Engineer: The target is the addiction module antitoxin RelB from Alphaproteobacteria, or possibly one domain of it. The site is a mostly helical surface with adjoining loops, and the binder is a 91-residue minibinder.

Target sequence: MEFKRLSDKIIDAHKIACGENKHEIAALLLEALEYELSAIGGDKKEHREWSAAMDEAFNLHERTFGELK

Starting binder: NAEVRAELRALMDEVREQMNELRRLARDLDAEDAEDAEIVIRVATRMLRRLAALAKTSDPREMRERIREKRKILNNNLRFAREDARAELAQ

Predicted starting complex, target first:
């Protein structure tokens, strides 16, 4: 989808930071993703894309650095 | 800082009520739509956990701004999900 370009870059950067075990950078990128995706005004399809993207990023983050409890 | 902790607790309570309402609606959805609702609930839960962790180490002004912004995100996301669920149930 054309409107995911900045979010796509943030997702890719977060993946790289996780792969390099850079916890602080990954945490900042994850929060940036939260803000960027929240700017989507939204029809149903865009909202589902937001939720799926955040879920995947959180899953990767927690697999890499552990869950917060 | 007692004010930040109280604001965070209030946000967490507000969000939990919205998640519970979404769970109630999801009981009557088909499997695909119920999964979508669960994704939203899981994301909201993780956002709250991260916010609570940040409150331990962040200055109060910065945390109040984060709480304000995350409240907007969480409320919008959960409201949209409930509206979607209600629309599916009305069909």
């Amino acid at each position: 989808m054309e409107f995911k370009r900045l979010s796509d870059k943030i997702i890719d950067a977060h993946k790289i930071a996780c792969g390099e075990n850079k916890h602080e950078i990954a945490a900042l990128l994850l929060e940036a993703l939260e803000y960027e995706l929240s700017a989507i005004g939204g029809d149903k399809k865009e909202h589902r894309e937001w939720s799926a993207a955040m879920d995947e990023a959180f899953n990767l983050h927690e697999r890499t650095f552990g869950e917060l409890k | 800082n007692a004010e930040v902790r109280a604001e965070l607790r209030a946000l967490m309570d507000e969000v939990r009520e919205q998640m519970n309402e979404l769970r109630r609606l999801a009981r009557d959805l088909d499997a695909e739509d119920a999964e979508d609702a669960e994704i939203v609930i899981r994301v909201a839960t993780r956002m709250l956990r991260r916010l609570a962790a940040l409150a331990k180490t962040s200055d109060p002004r910065e945390m109040r701004e984060r709480i304000r912004e995350k409240r907007k995100i969480l409320n919008n996301n959960l409201r949209f999900a409930r509206e979607d669920a209600r629309a599916e149930l009305a069909q």

How do they meet?

Analyst: Every structure and outcome here is computed, and none of these binders has been made or measured. The binder's second helix runs past target R48, D55, F58 and L68. Its third helix faces target E31, Y35, H47 and K44. Each design edits the best one so far, the incumbent, and is compared with it.

Engineer: Would R49->Q, in the second helix, bind less well than the starting binder?

Analyst: No, it is predicted to bind about as well. Arginine rests against target L68, while glutamine only grazes it. Binder R46 picks up contact with that leucine, which may compensate. The starting binder remains the incumbent.

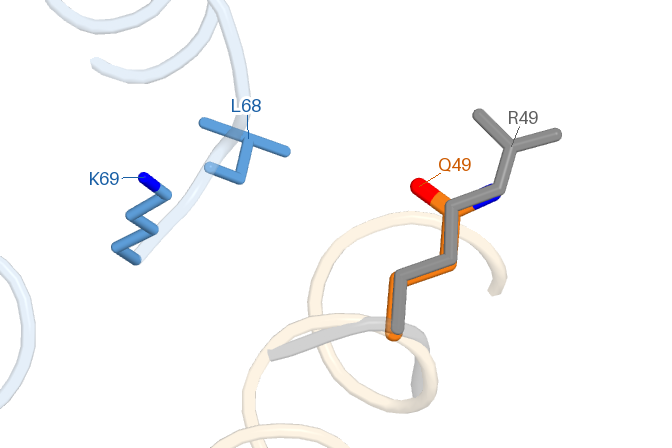
R49->Q beside target L68 and K69, with the old side chain gray, the new one orange and target residues blue. Here and below, any dashes link polar atoms that lie close in one sampled model; only those that persist from model to model count as bonds in the text.

Engineer: Tag the second-helix combination R42->W, M47->Y and R50->V as better, worse or a tie.

Analyst: Worse, by a large predicted margin. Originally, binder R42 pairs with target D55, M47 lies against target E34 and F58, and R50 against target L30, F58 and L68. The variant has no reliable placement, so its contacts are unknown and no single edit can be blamed.

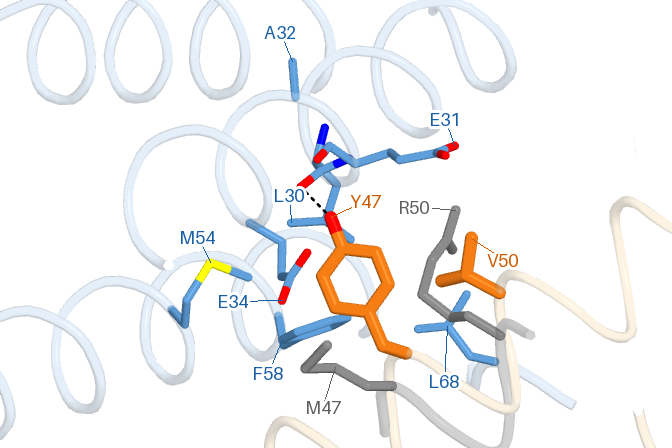
R50->V and M47->Y among target L30, E34, F58 and L68.

Engineer: How would you characterise the effect of R46->M, in the same helix, on the bound state?

Analyst: Its modelled stability is about the same, so the incumbent stays. Arginine forms salt bridges with target D55 and E62 and a hydrogen bond to N59. Methionine gives these up, keeps target F58 and adds L68, while binder R49 bonds to that leucine's backbone. These gains may offset the polar losses.

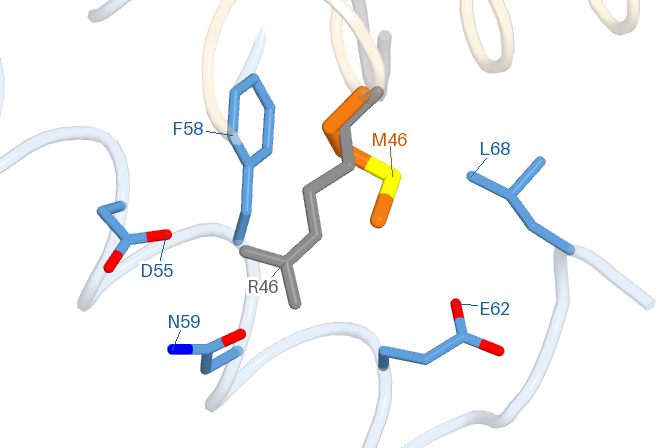
R46->M with target D55, F58, N59, E62 and L68.

Engineer: Assess whether V43->S, R46->K and D84->G together damage binding.

Analyst: They do; predicted binding suffers. Serine touches target F58 where valine covered M54 and D55. Lysine keeps most of arginine's partners but loses target D55. In the third helix, glycine lets go of target K44. Lost packing or glycine's flexibility could be responsible, but the edits are not separated here.

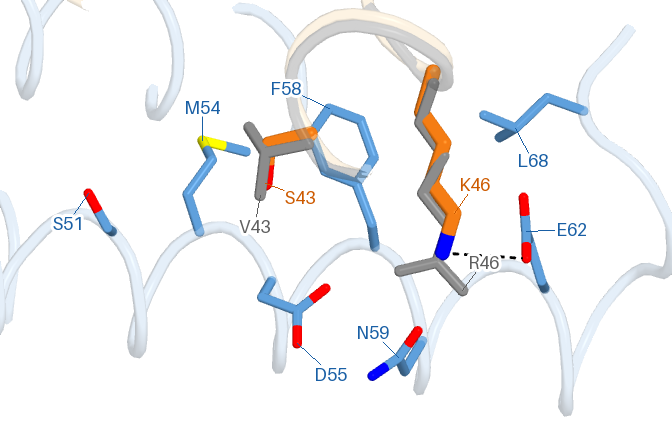
R46->K and V43->S near target M54, D55, F58 and E62.

Engineer: Does D84->P gain or lose affinity?

Analyst: It loses predicted affinity. Aspartate sits against target K44, whereas proline has no lasting target contact. Proline removes a negative charge near that lysine and tends to disrupt helices, which may explain why binder R66 and K70, further along, also lose packing.

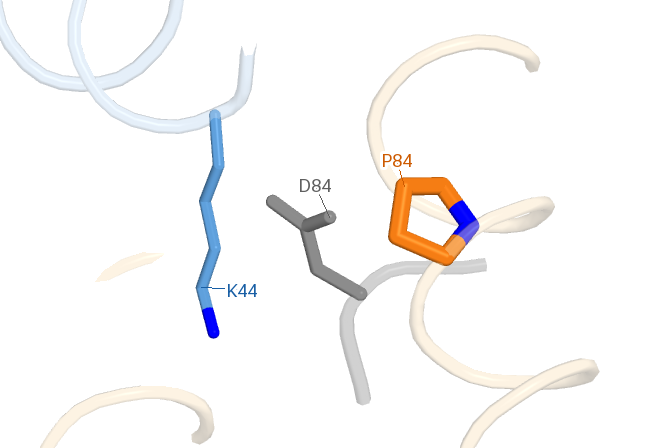
D84->P beside target K44.

Engineer: Do R42->W, R46->Y and K70->Y together make the binder stick better?

Analyst: No, computed binding is far worse. The original residues form salt bridges with target D55, E62, E31 and E34. The aromatic replacements offer hydrogen bonds to all but E31, plus some packing. Removing three positive charges from such an acidic surface is a plausible cause, though each edit's share is unknown.

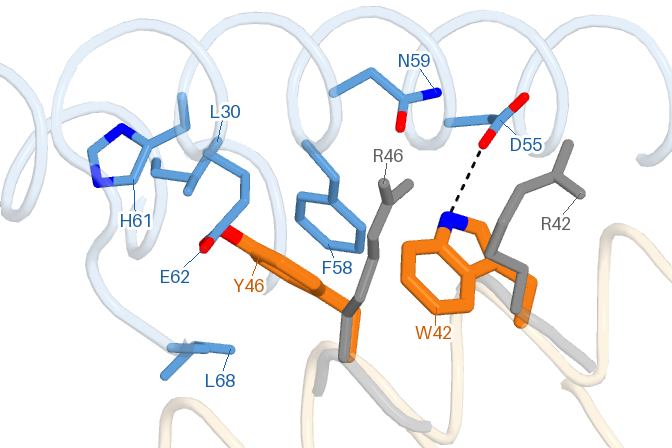
R46->Y and R42->W with target D55, F58, E62 and L68.

Engineer: Would I73->V, in the third helix, bind less well than the incumbent?

Analyst: Yes, less well in the prediction. Isoleucine reaches target Y35 and S38, while valine, one carbon smaller, reaches only S38. Binder K70 also comes away from target Y35. The extra reach seems to help seat this helix.

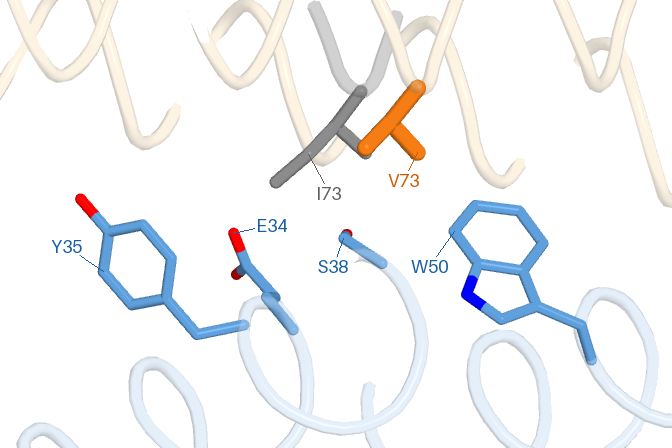
I73->V near target E34, Y35, S38 and W50.

Engineer: Is M47->R better, worse or a tie?

Analyst: Worse, as modelled. Methionine lies against target E34 and F58. Arginine keeps F58 but hydrogen-bonds to target S38 and makes no salt bridge with E34. Several third-helix contacts disappear, suggesting that its broad charged tip fits awkwardly.

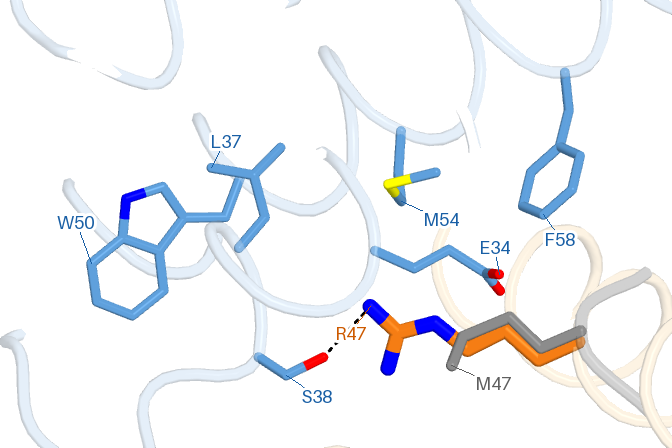
M47->R with target E34, S38 and F58.

Engineer: What does M47->F do to the bound state?

Analyst: It is predicted to destabilise it. Phenylalanine touches target E34 and F58 just as methionine does. Elsewhere, binder R50 trades packing on target L30 for a salt bridge with E31, and the hold on target R48 loosens. A rigid ring may force adjustments that a flexible chain avoids.

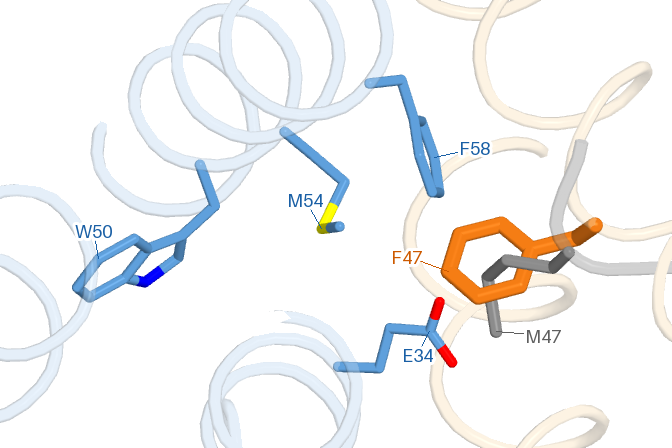
M47->F among target E34, W50, M54 and F58.

Engineer: Assess whether M47->K damages binding.

Analyst: It doesn't; predicted binding improves, and this design becomes the incumbent. Lysine keeps methionine's contacts with target E34 and F58. Some packing is lost elsewhere, but binder E32 and D33 gain salt bridges with target R48 and K44, respectively. A slim, flexible chain with a positive charge may suit the surroundings of target E34, although no salt bridge between them appears.

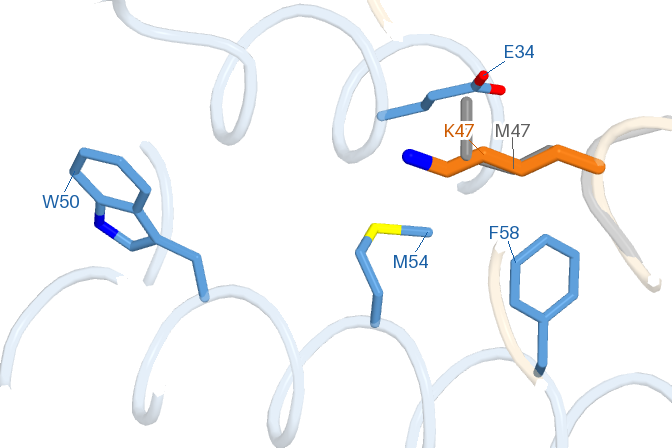
M47->K among target E34, W50, M54 and F58.

Engineer: With K47 carried forward, does V43->I gain or lose affinity?

Analyst: It loses a great deal of predicted affinity. In this incumbent, valine nestles against target M54, D55 and F58. Isoleucine exchanges F58 for target S51, and distant contacts slip too. The space may be too tight for another carbon, though the contacts hardly explain so large a loss.

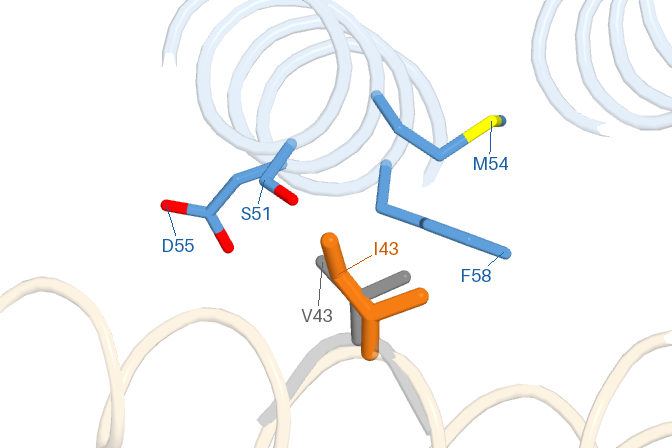
V43->I with target S51, M54, D55 and F58.

Engineer: Does E32->A, early in the second helix, make the binder stick better?

Analyst: No, binding is expected to be worse. Glutamate lies along target R48 and forms a salt bridge with it, while alanine makes no stable contact. Binder D33 also loses its pairing with target K44, though binder D84 gains one. The acid appears to help secure this end of the helix.

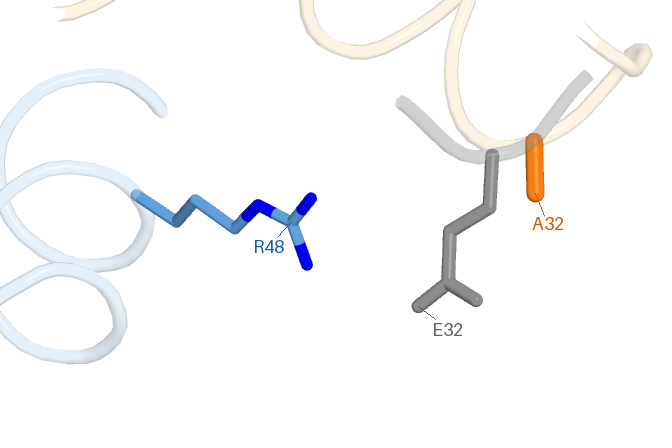
E32->A beside target R48.

Engineer: Would D84->N bind less well than the incumbent?

Analyst: Yes, far less well by prediction. Aspartate contacts target K44 and hydrogen-bonds to H47, whereas asparagine merely brushes K44. Since the two side chains are nearly the same size, the negative charge probably matters here.

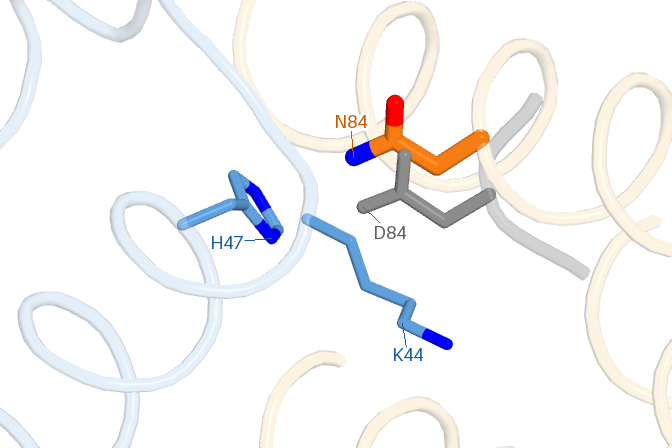
D84->N near target K44 and H47.

Engineer: Tag E88->A, near the end of the third helix: better, worse or tie?

Analyst: Worse, and the computed drop is large. Glutamate both leans on target K44 and forms a salt bridge with it, and alanine does neither. Together with the edits at binder position 84, this suggests that the target lysine favors acidic neighbors.

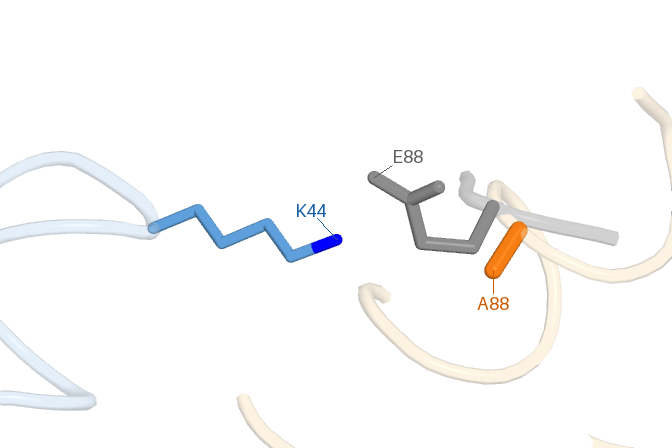
E88->A beside target K44.

Engineer: How does K70->Y on its own affect the bound state?

Analyst: The modelled complex is strongly destabilised. Lysine, on the third helix, forms salt bridges with both target E31 and E34. Tyrosine hydrogen-bonds to E34 and touches target Y35, but cannot balance their acidic surroundings. Binder R50 gains a bridge to target E34, apparently too little to compensate, while binder E32 and D33 each lose one.

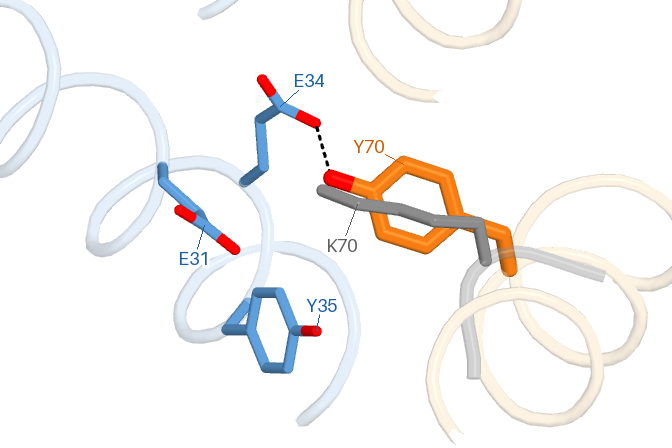
K70->Y with target E31, E34 and Y35.

Engineer: Does I39->L, in the second helix, damage binding?

Analyst: It does; binding is predicted to weaken. Leucine retains isoleucine's contacts with target S51 and D55 and adds A52, so local contacts don't explain the loss. Other binder residues lose contacts with target R48, L68 and K69, perhaps because the different branching nudges the helix.

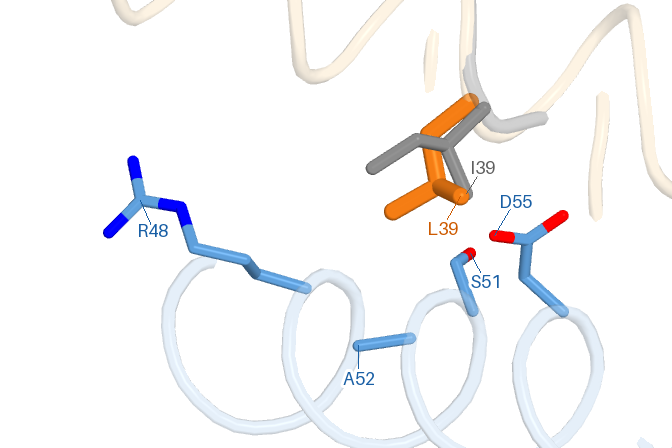
I39->L near target R48, S51, A52 and D55.

Engineer: Tell me whether I73->T gains or loses affinity.

Analyst: Predicted affinity falls sharply. Isoleucine sits against target Y35 and S38, but threonine only skims target E31. The whole binder shifts, and salt bridges to target R48 and K44 are lost. As with valine, a smaller side chain seems insufficient here, and polarity may add to the cost.

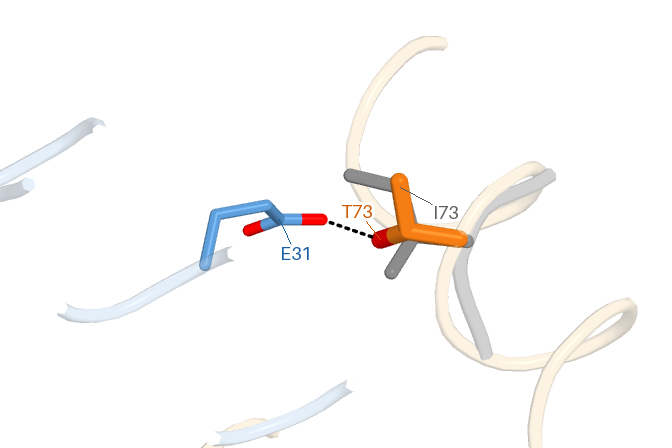
I73->T near target E31, with the old binder laid onto the new pose.

Engineer: Do R46->K, K47->M and N77->Y together make the binder stick better?

Analyst: Yes, predicted binding improves, and all three edits pass into the new incumbent. In the previous one, binder N77 has no persistent target contact. Tyrosine reaches from the third helix to target L37 and W50 and hydrogen-bonds to S51, using both its ring and its hydroxyl. Binder K46 keeps arginine's contacts with target D55, F58 and N59, exchanging E62 for L68. The restored M47 touches target E34 and F58, as lysine does. Tyrosine is a tempting explanation, but no design isolates it.

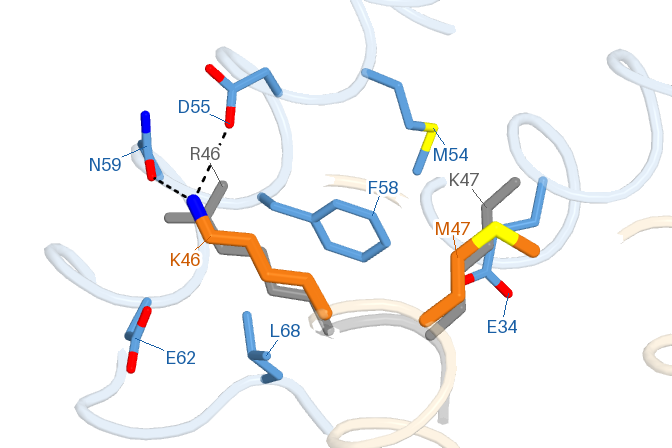
R46->K and K47->M with target E34, D55, F58, N59 and L68.

Engineer: Would R49->K bind less well than this incumbent?

Analyst: No, it is expected to bind about as well, and the incumbent stays. Both side chains form a salt bridge with target E62 and rest on L68, so either long, positive residue seems adequate. Some contacts with target W50 and D55 drop out elsewhere, at no clear cost.

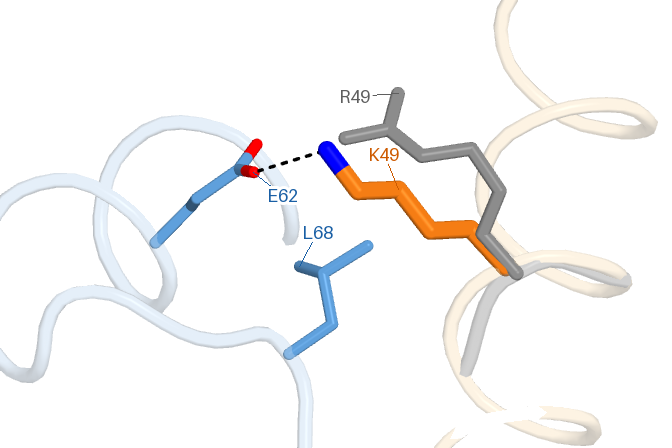
R49->K beside target E62 and L68.

Engineer: Which design is best overall?

Analyst: The one carrying R46->K and N77->Y, with position 47 back at its original methionine. It is predicted to bind better than the start, and its interface is modelled with confidence.

Final binder: NAEVRAELRALMDEVREQMNELRRLARDLDAEDAEDAEIVIRVATKMLRRLAALAKTSDPREMRERIREKRKILNNYLRFAREDARAELAQ

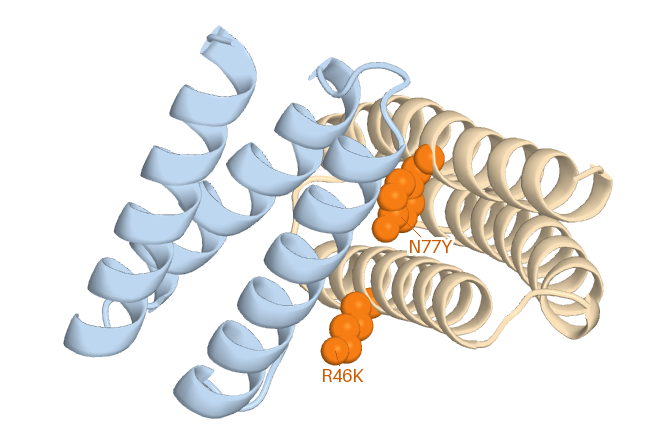
The whole final complex, with the target pale blue, the binder pale orange and the side chains from R46->K and N77->Y as orange spheres.

Engineer: What does this target want from a binder?

Analyst: The predictions favor matching charges around a closely fitted center. The target's basic patch, K44 and R48, is met by binder acids at 32, 33, 36, 84 and 88. Neutralising 32 weakens predicted binding, and D84->N and E88->A weaken it greatly. Target E31 and E34 favor lysine over tyrosine at binder position 70, with binder R50 and R66 supplying further salt bridges. Binder R42, K46 and R49 meet target D55 and E62, though 46 and 49 each tolerate a neutral replacement in the starting binder.

In the center, the predictions favor binder I39, V43 and I73, a slim, flexible methionine or lysine at 47, and tyrosine at 77 in the company of K46 and M47. They argue against arginine or phenylalanine at 47, a smaller residue at 73, proline at 84, and replacing several positive residues with aromatics at once. Even conservative edits at 39 and 43 lower predicted affinity, so shape appears to matter there along with hydrophobicity.